# An antibody Fv against a CBM6 domain

A loop tyrosine, met by side chains from both antibody chains, marks this site on the CBM6 domain of arabinoxylan arabinofuranohydrolase from Paenibacillus polymyxa.

Target sequence: TKVEAENMKIGGTYAGKISAPFDGVALYANADYVSYSQYFANSTHNISVRGASSNAGTAKVDLVIGGVTVGSFNFTGKTPTVQTLSNITHATGDQEIKLALTSDDGTWDAYVDFIEFS

Starting Fv: VH: EVQLVQSGAEVKKPGASVKVSCKASGYTFTEYSIHWVRQAPGQGLEWIGGIDPKAGVAFYRRKFQGRVTMTADTSTSTVYMELSSLRSEDTAVYYCARKNSDYRSFDYWGQGTLVTVSS VL: DVQVTQSPSSLSASVGDRVTITCRSSESNEFHNLKGSVSWYLHKPGKAPQLLIYESSNRASGVPDRFSGSGSGTDFTLTISSLQPEDFATYYCQQHRPKDFTFGQGTKVEIK

This is the structural model for those sequences.
């Protein structure tokens, strides 16, 4: 299932929808996030996120499922890429999925386009 | 119904501090950031900064950095703004406002708190 | 360094008139990245500001359809298609940037 970031809940102080480099959401400061709820019948998935950095630096976006950080995605440079975490174990049932900044140092912003479970 | 209710008016002398409260109700407090905006007499609206109550993280407009502190108390669904080293130009009505969760506009506002700084 | 300028600073109009208020930014590049880079607010003395338009053109809940927003780039407008007595107020645009929520100086609308 593929979920677009601009259709998620947007939280934190500054996060907002963007139109470049794709239709998505920018996360500008620590605690900025996007989130949504999803039902999981299975406890293990490959998880892909498309995103980019605002500049040549490496933007790091944490993945939190059901309140548990299960991994992070690194996006280097302004060209969008899809990054994948393989065989991630998480809780079943209805879960909150959140993509958030926790380690921003002021030198980059993160742009997120979509998340997909497979 | 979403409501933001602020503390009452304050009269302060230059050099003092003021702490204004903003109590939220009618929604899940931790899911929306709260921002502070002021209006000095005869002037327009001026954004001061904002706080994410879930993480307890605040960011301030550069003009106010070092003089303003924003905090949140999730047990009472209340945010606070404290402004120190007050000057006469800080006389203003101070508003809290909620940032919408889908767009960057301030969708609900408190009633405002008049802070008067006079020597 | 971004300037947000509203025009006019004030105006007088009669009930039933069409009113247009403009909001211009001195710097457009930041706004091209963020969608719907302008919000519009109504503010009456002694009352809290009220959101009218979000994301440049969408009416907030409960806002009458006589209010509409439009524009792109550096230039945005708020239109009141048929001014009503309760529309006497100061109107503010707010231009959104990555880490700033800058307001215009305001436009005072007086009913003749």
């Amino acid at each position: 299932t593929k979920v677009e970031a601009e259709n998620m809940k947007i939280g934190g102080t500054y996060a907002g929808k963007i139109s470049a480099p794709f239709d998505g959401v920018a996360l500008y400061a620590n605690a900025d996030y996007v989130s949504y709820s999803q039902y999981f019948a299975n406890s293990t998935h490959n998880i892909s996120v498309r995103g980019a950095s605002s500049n040549a630096g490496t933007a790091k976006v944490d993945l939190v499922i059901g309140g548990v950080t299960v991994g992070s995605f690194n996006f280097t440079g302004k060209t969008p890429t899809v990054q994948t975490l393989s065989n991630i174990t998480h809780a079943t049932g209805d879960q909150e999925i959140k993509l958030a900044l926790t380690s921003d140092d002021g030198t980059w912003d993160a742009y997120v386009d979509f998340i997909e479970f497979s | 119904e979403v409501q933001l209710v602020q503390s009452g008016a304050e009269v302060k002398k230059p050099g003092a501090s003021v702490k204004v409260s903003c109590k939220a109700s009618g929604y899940t407090f931790t899911e929306y950031s709260i921002h502070w905006v002021r209006q000095a007499p005869g002037q327009g609206l001026e954004w001061i900064g904002g706080i994410d109550p879930k993480a307890g993280v605040a960011f301030y407009r550069r003009k106010f950095q070092g003089r303003v502190t924003m905090t949140a108390d999730t047990s009472t669904s209340t945010v606070y703004m404290e402004l120190s080293s007050l000057r006469s130009e800080d006389t203003a009505v101070y508003y809290c406002a909620r940032k919408n969760s889908d767009y960057r506009s301030f969708d609900y506002w408190g009633q405002g708190t008049l802070v008067t700084v006079s020597s | 360094d971004v300037q947000v300028t509203q025009s006019p600073s004030s105006l007088s109009a009669s009930v039933g008139d069409r009113v247009t208020i403009t909001c211009r930014s001195s710097e457009s590049n930041e706004f091209h990245n963020l969608k719907g880079s302008v919000s519009w607010y109504l503010h009456k003395p002694g009352k809290a500001p009220q959101l009218l338009i979000y994301e440049s053109s969408n009416r907030a809940s409960g806002v009458p359809d006589r209010f509409s927003g439009s524009g792109s780039g550096t230039d945005f407008t708020l239109t009141i298609s048929s001014l009503q007595p309760e529309d006497f107020a100061t109107y503010y645009c707010q231009q959104h940037r990555p880490k700033d929520f800058t307001f215009g100086q305001g436009t005072k609308v007086e009913i003749k």

All structures and binding effects here come from computation, not experiment. Numbering is sequential along each chain. Binder residues are labelled VH or VL, and all others are the target's.

The tyrosine, target Tyr14, initially lies against VH Trp47, VH Phe59, VL Lys99 and VL Phe101. Target Tyr28 meets CDR-L1 and CDR-L3, while target Lys9 meets CDR-H1. Each design is made from and compared with the parent sequence, meaning the best so far.

## Design 1

VH Glu31 to Asp, VH Val57 to Lys and VL Asn33 to Gly together leave computed binding about the same. In CDR-H1, VH Asp31 trades a backbone hydrogen bond to target Lys9 for a salt bridge. In CDR-H2, VH Lys57 only grazes target Ala31, where valine rested. In CDR-L1, VL Gly33 keeps the backbone pairing with target Ser19 but releases Ile18 and Ala20. Gains and losses may cancel, and the parent sequence stays.

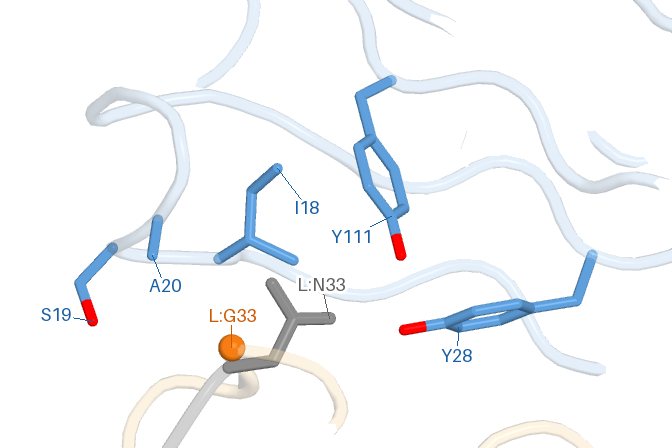
VL Asn33 to Gly, with the old side chain gray, the new residue orange, and target Ile18, Ser19, Ala20, Tyr28 and Tyr111 blue. In every panel, a dashed line is a polar contact in that particular model; only those that persist from model to model count as bonds in the text.

## Design 2

Combining VH Ser101 to Asn, VL Asn29 to Leu and VL Asn33 to Gly has a roughly neutral predicted effect. VH Asn101 in CDR-H3 hydrogen bonds to the backbone of target Ile10, which the shorter serine hardly reached. VL Gly33 loosens its hold on target Ile18 through Ala20, perhaps offsetting this, and VL position 29 has no stable contact before or after. None is kept.

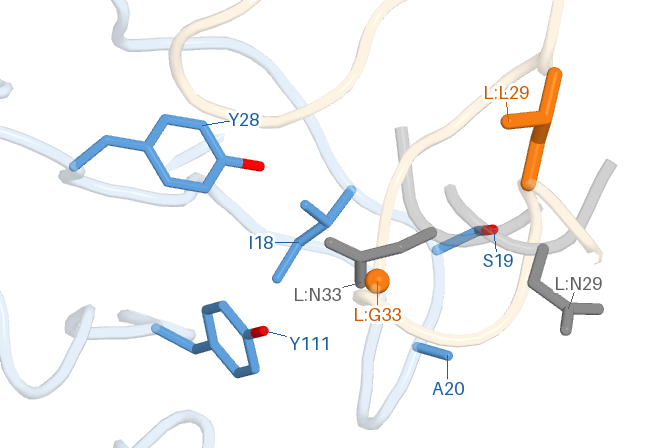
VL Asn33 to Gly and VL Asn29 to Leu, with target Ile18, Ser19 and Ala20.

## Design 3

VL Asn33 to Leu is predicted to bind about as well as the parent sequence, which stays. Leucine cannot make asparagine's side-chain hydrogen bond to the target Ala20 backbone, but it lies against Ile18, Ala20 and Tyr111 and preserves the Ser19 backbone pairing. Nonpolar contact seems an even trade here.

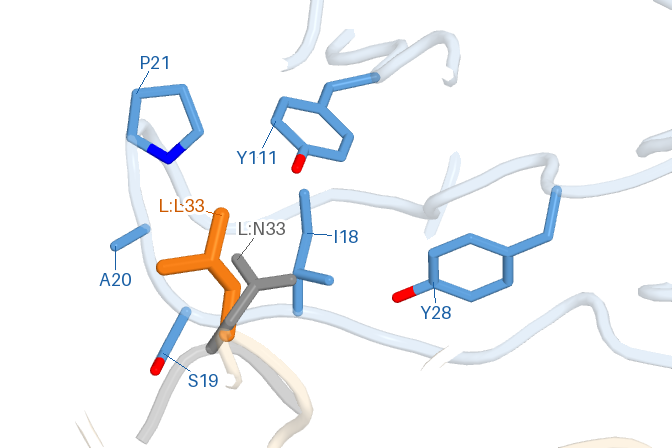
VL Asn33 to Leu, with target Ile18, Ser19, Ala20 and Tyr111.

## Design 4

With VH Arg104 to Met, VL Asn33 to Met and VL Pro98 to Val, computed binding goes down sharply. VH Met104 in CDR-H3 replaces arginine's hydrogen bond to the target Tyr14 backbone with nonpolar contact. The pose shifts, taking VL Met33 to target Ser54 and Tyr111, and VL position 98 in CDR-L3 from target Tyr28 to Asp109. No single mutation can be blamed, and all are dropped.

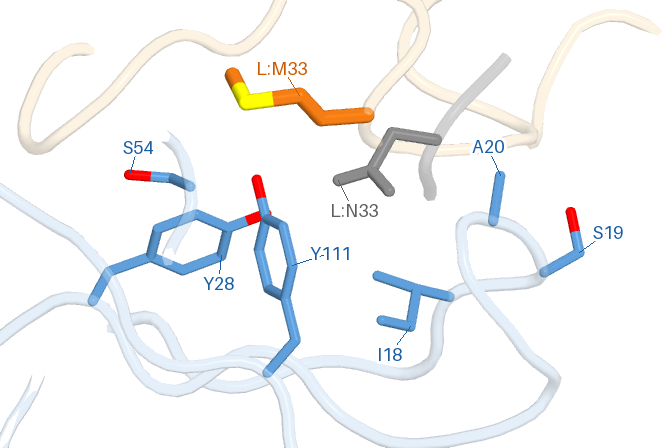
VL Asn33 to Met, with target Ile18, Ser19, Ser54 and Tyr111.

## Design 5

VH Gly50 to Asp, VL Asn33 to Thr and VL Leu34 to Glu are expected to reduce affinity greatly and are discarded. In the parent sequence, VH Gly50 in CDR-H2 skims target Thr13, and VL Leu34 rests against Gly16 and Tyr28. Carboxylates may be costly to bury there, but the new complex is too uncertain for its contacts to explain the loss.

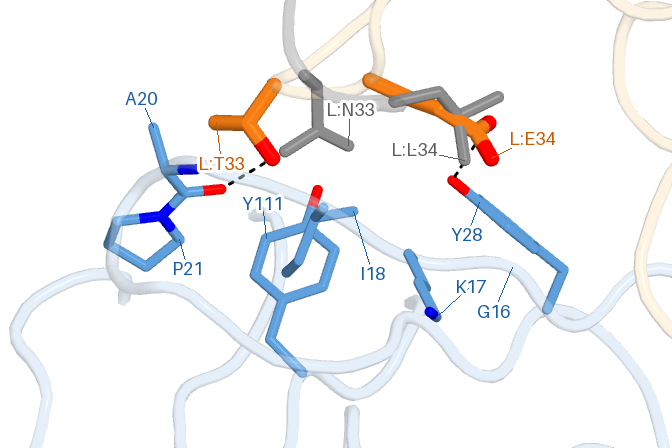
VL Asn33 to Thr and VL Leu34 to Glu, with target Gly16, Ile18, Ala20 and Tyr28.

## Design 6

VH Val57 to Gln makes little difference to computed binding and is not carried forward. Valine's contact with target Ala31 gives way to glancing contact with Thr13, Asn30 and Ala31, suggesting that the valine contributes little.

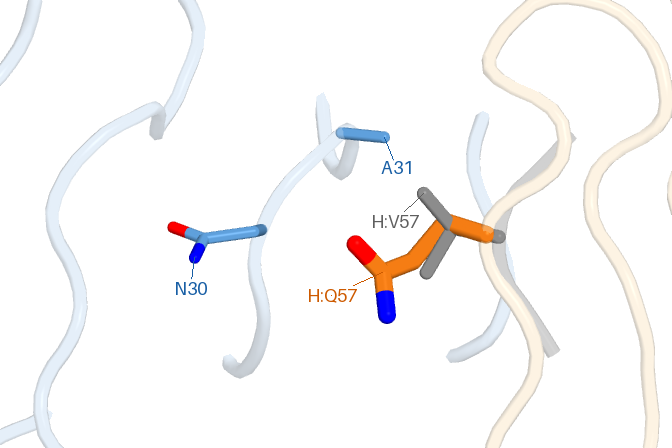
VH Val57 to Gln, with target Asn30 and Ala31.

## Design 7

VH Gly50 to Asn is predicted to bind far worse. Asparagine presses against target Thr13, which glycine only brushed, and hydrogen bonds to Tyr14. However, framework VH Trp47 loses target Tyr14, VH Asp52 loses Gly12, and VH Glu31 no longer lies against Lys9. The added side chain probably crowds its neighbours off the target. Glycine stays.

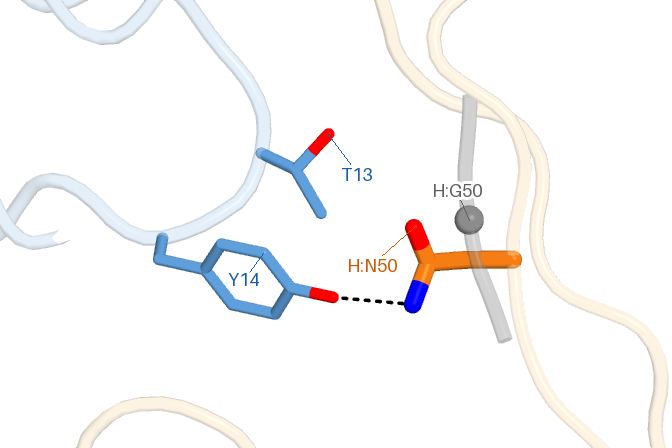
VH Gly50 to Asn, with target Thr13 and Tyr14.

## Design 8

For VL Lys99 to Ser in CDR-L3, the predicted effect is negative. Lysine stretches along target Tyr14 and Tyr28 and hydrogen bonds to the Tyr28 backbone, whereas serine reaches only Tyr14. Bridging the tyrosines appears to need the longer side chain, and lysine is retained.

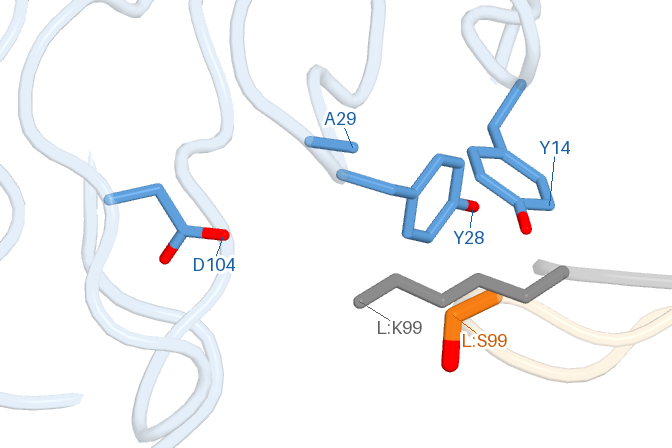
VL Lys99 to Ser, with target Tyr14, Tyr28, Ala29 and Asp104.

## Design 9

VL His32 to Tyr in CDR-L1 is predicted to weaken binding and is set aside. Histidine has no lasting target contact, and tyrosine only brushes target Tyr28. The contacts do not explain this result.

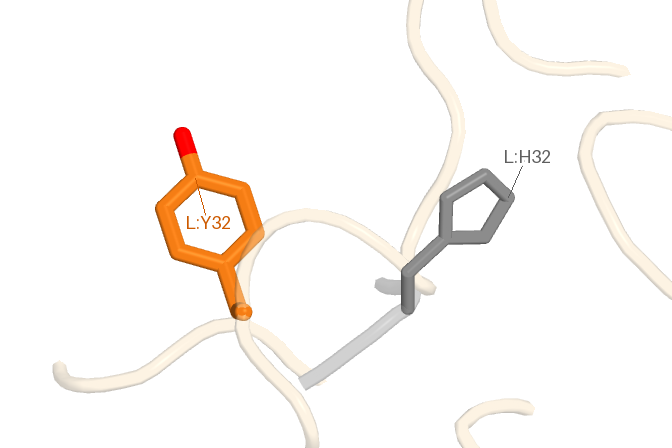
VL His32 to Tyr, with the old binder laid onto the new pose and no target residue near enough to draw.

## Design 10

VH Lys54 to Tyr in CDR-H2 has a strongly negative predicted effect. It removes a positive charge near target Lys98, lies against Lys9, Tyr33 and Glu96, and hydrogen bonds to Glu96. Yet the pose moves, separating VH Trp47 from target Tyr14 and VH Phe59 from Thr13. The local gains seem not to repay that disruption, so the parent sequence stands.

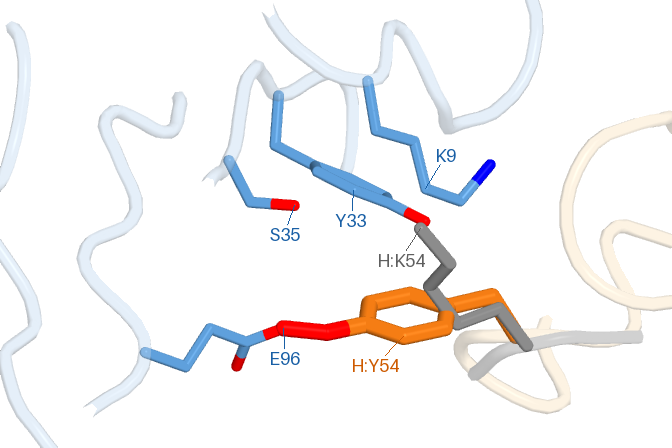
VH Lys54 to Tyr, with the old binder laid onto the new pose and target Lys9, Tyr33, Ser35 and Glu96 drawn.

## Design 11

The design with VH Val57 to Lys, VH Arg104 to Pro and VL Asn33 to Gly is predicted to bind much worse and is dropped. It cannot be placed reliably on the target. The lysine and glycine are tolerated in design 1, so suspicion falls on proline, which restricts the CDR-H3 backbone and removes the arginine that met target Tyr14 and Gly16. That mutation is not tested alone, however.

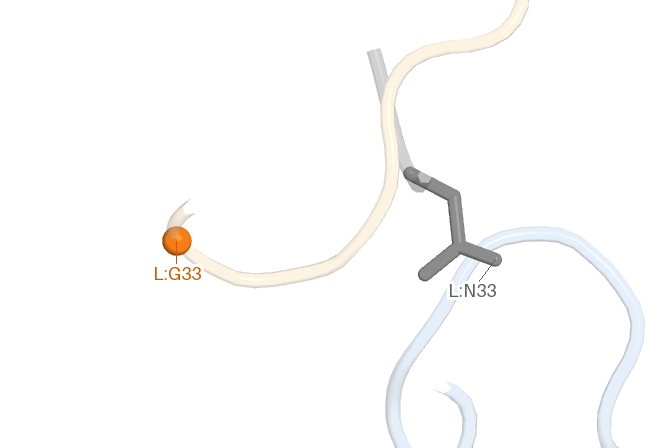
VL Asn33 to Gly, with the old binder laid onto the new pose and no target residue near enough to draw.

## Design 12

VH Glu31 to Asp alone is expected to enhance affinity and enters the parent sequence. Glutamate lay against target Lys9 and bonded to it through the backbone, while aspartate forms a salt bridge. The shorter side chain probably positions the same charge better. The accompanying mutations in design 1 may mask this benefit.

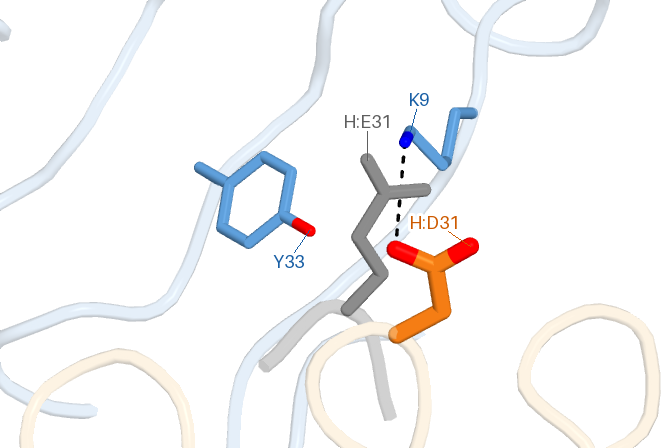
VH Glu31 to Asp, with target Lys9 and Tyr33.

## Design 13

With VL Leu34 to Trp, computed binding goes up, and the mutation is kept. Leucine touched target Gly16 and Tyr28, but tryptophan has no persistent contact to explain the gain. CDR-L1 gives up hydrogen bonds to target Lys17, Ser19 and Ala20, while VH Ser33 and VH His35 gain bonds to the Thr13 backbone and VH Lys99 meets Tyr14. The bulky ring may act indirectly, favoring closer engagement by VH.

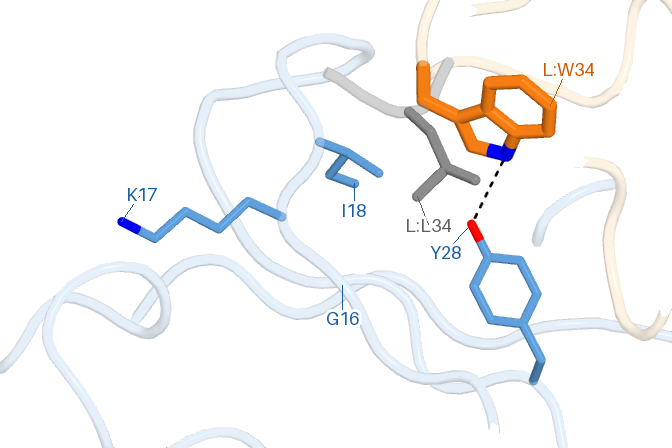
VL Leu34 to Trp, with target Gly16, Lys17, Ile18 and Tyr28.

## Design 14

VH Ser33 to Ala, VH Lys54 to Glu and VL Ser56 to Ala leave predicted binding essentially unchanged. VH Ala33 still touches target Thr13 but lacks the hydroxyl that bonded to its backbone. VH Glu54 keeps the hydrogen bond to target Tyr33 and removes a like charge near Lys9, possibly compensating. VL position 56 in CDR-L2 remains without stable contact. The parent sequence stays.

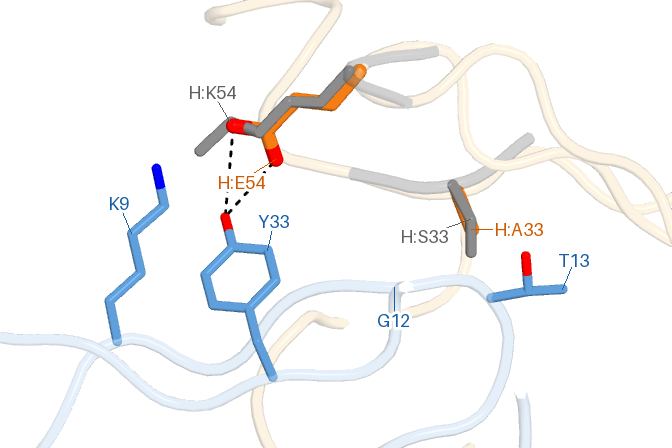
VH Lys54 to Glu and VH Ser33 to Ala, with target Lys9, Gly12, Thr13 and Tyr33.

## Design 15

Together, VH Val57 to Lys, VL Asn33 to Gly and VL His96 to Phe are predicted to strengthen binding, and all are kept. VL Phe96 in CDR-L3 nestles against target Tyr14 and Tyr28, where histidine made no stable contact. VH Lys57 firms up contact with target Asn30 and Ala31, while VL position 33 stays marginal. VH Arg104 exchanges its bond to the target Tyr14 backbone for bonds to Tyr28 and the Lys17 backbone. Aromatic contact is a plausible source of the gain, but no design isolates it.

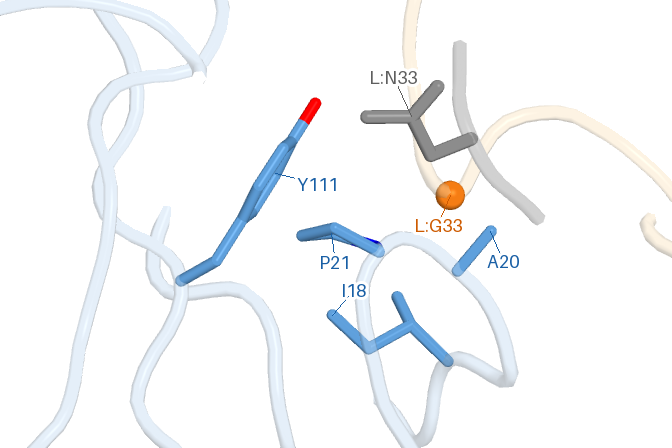
VL Asn33 to Gly, with target Ile18, Ala20, Pro21 and Tyr111.

## What this target wants from a binder

Design 15 is the best overall and is predicted to bind far better than the start. It carries VH Glu31 to Asp, VH Val57 to Lys, VL Asn33 to Gly, VL Leu34 to Trp and VL His96 to Phe, and its interface is modelled with confidence.

Final Fv: VH: EVQLVQSGAEVKKPGASVKVSCKASGYTFTDYSIHWVRQAPGQGLEWIGGIDPKAGKAFYRRKFQGRVTMTADTSTSTVYMELSSLRSEDTAVYYCARKNSDYRSFDYWGQGTLVTVSS VL: DVQVTQSPSSLSASVGDRVTITCRSSESNEFHGWKGSVSWYLHKPGKAPQLLIYESSNRASGVPDRFSGSGSGTDFTLTISSLQPEDFATYYCQQFRPKDFTFGQGTKVEIK

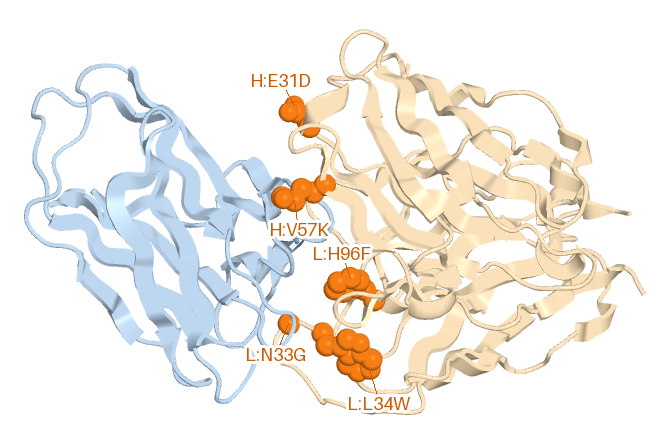
The final complex, with the target pale blue, the binder pale orange and side chains that differ from the start as orange spheres.

The predictions favor aromatic rings and long side chains around target Tyr14 and Tyr28. VH Trp47, VH Phe59, VL Phe96 and VL Phe101 surround Tyr14. VL Lys99 spans both tyrosines and pairs with target Asp104, and VH Arg104 hydrogen bonds to Tyr28.

Short acidic side chains suit the flanking lysines, with VH Asp31 at target Lys9 and VH Asp102 at Lys17. Polar VH Ser33 and VH His35 hold the target Thr13 backbone. Tryptophan is favored at VL position 34, apparently indirectly, while VH position 57 and VL position 33 tolerate several residues.

The predictions disfavor enlarging VH Gly50, shortening VL Lys99, and placing tyrosine at VH position 54 or VL position 32. Replacing VH Arg104 also looks risky, though that evidence comes only from combined mutations. Above all, they argue against new contacts that come at the cost of VH Trp47's contact with target Tyr14.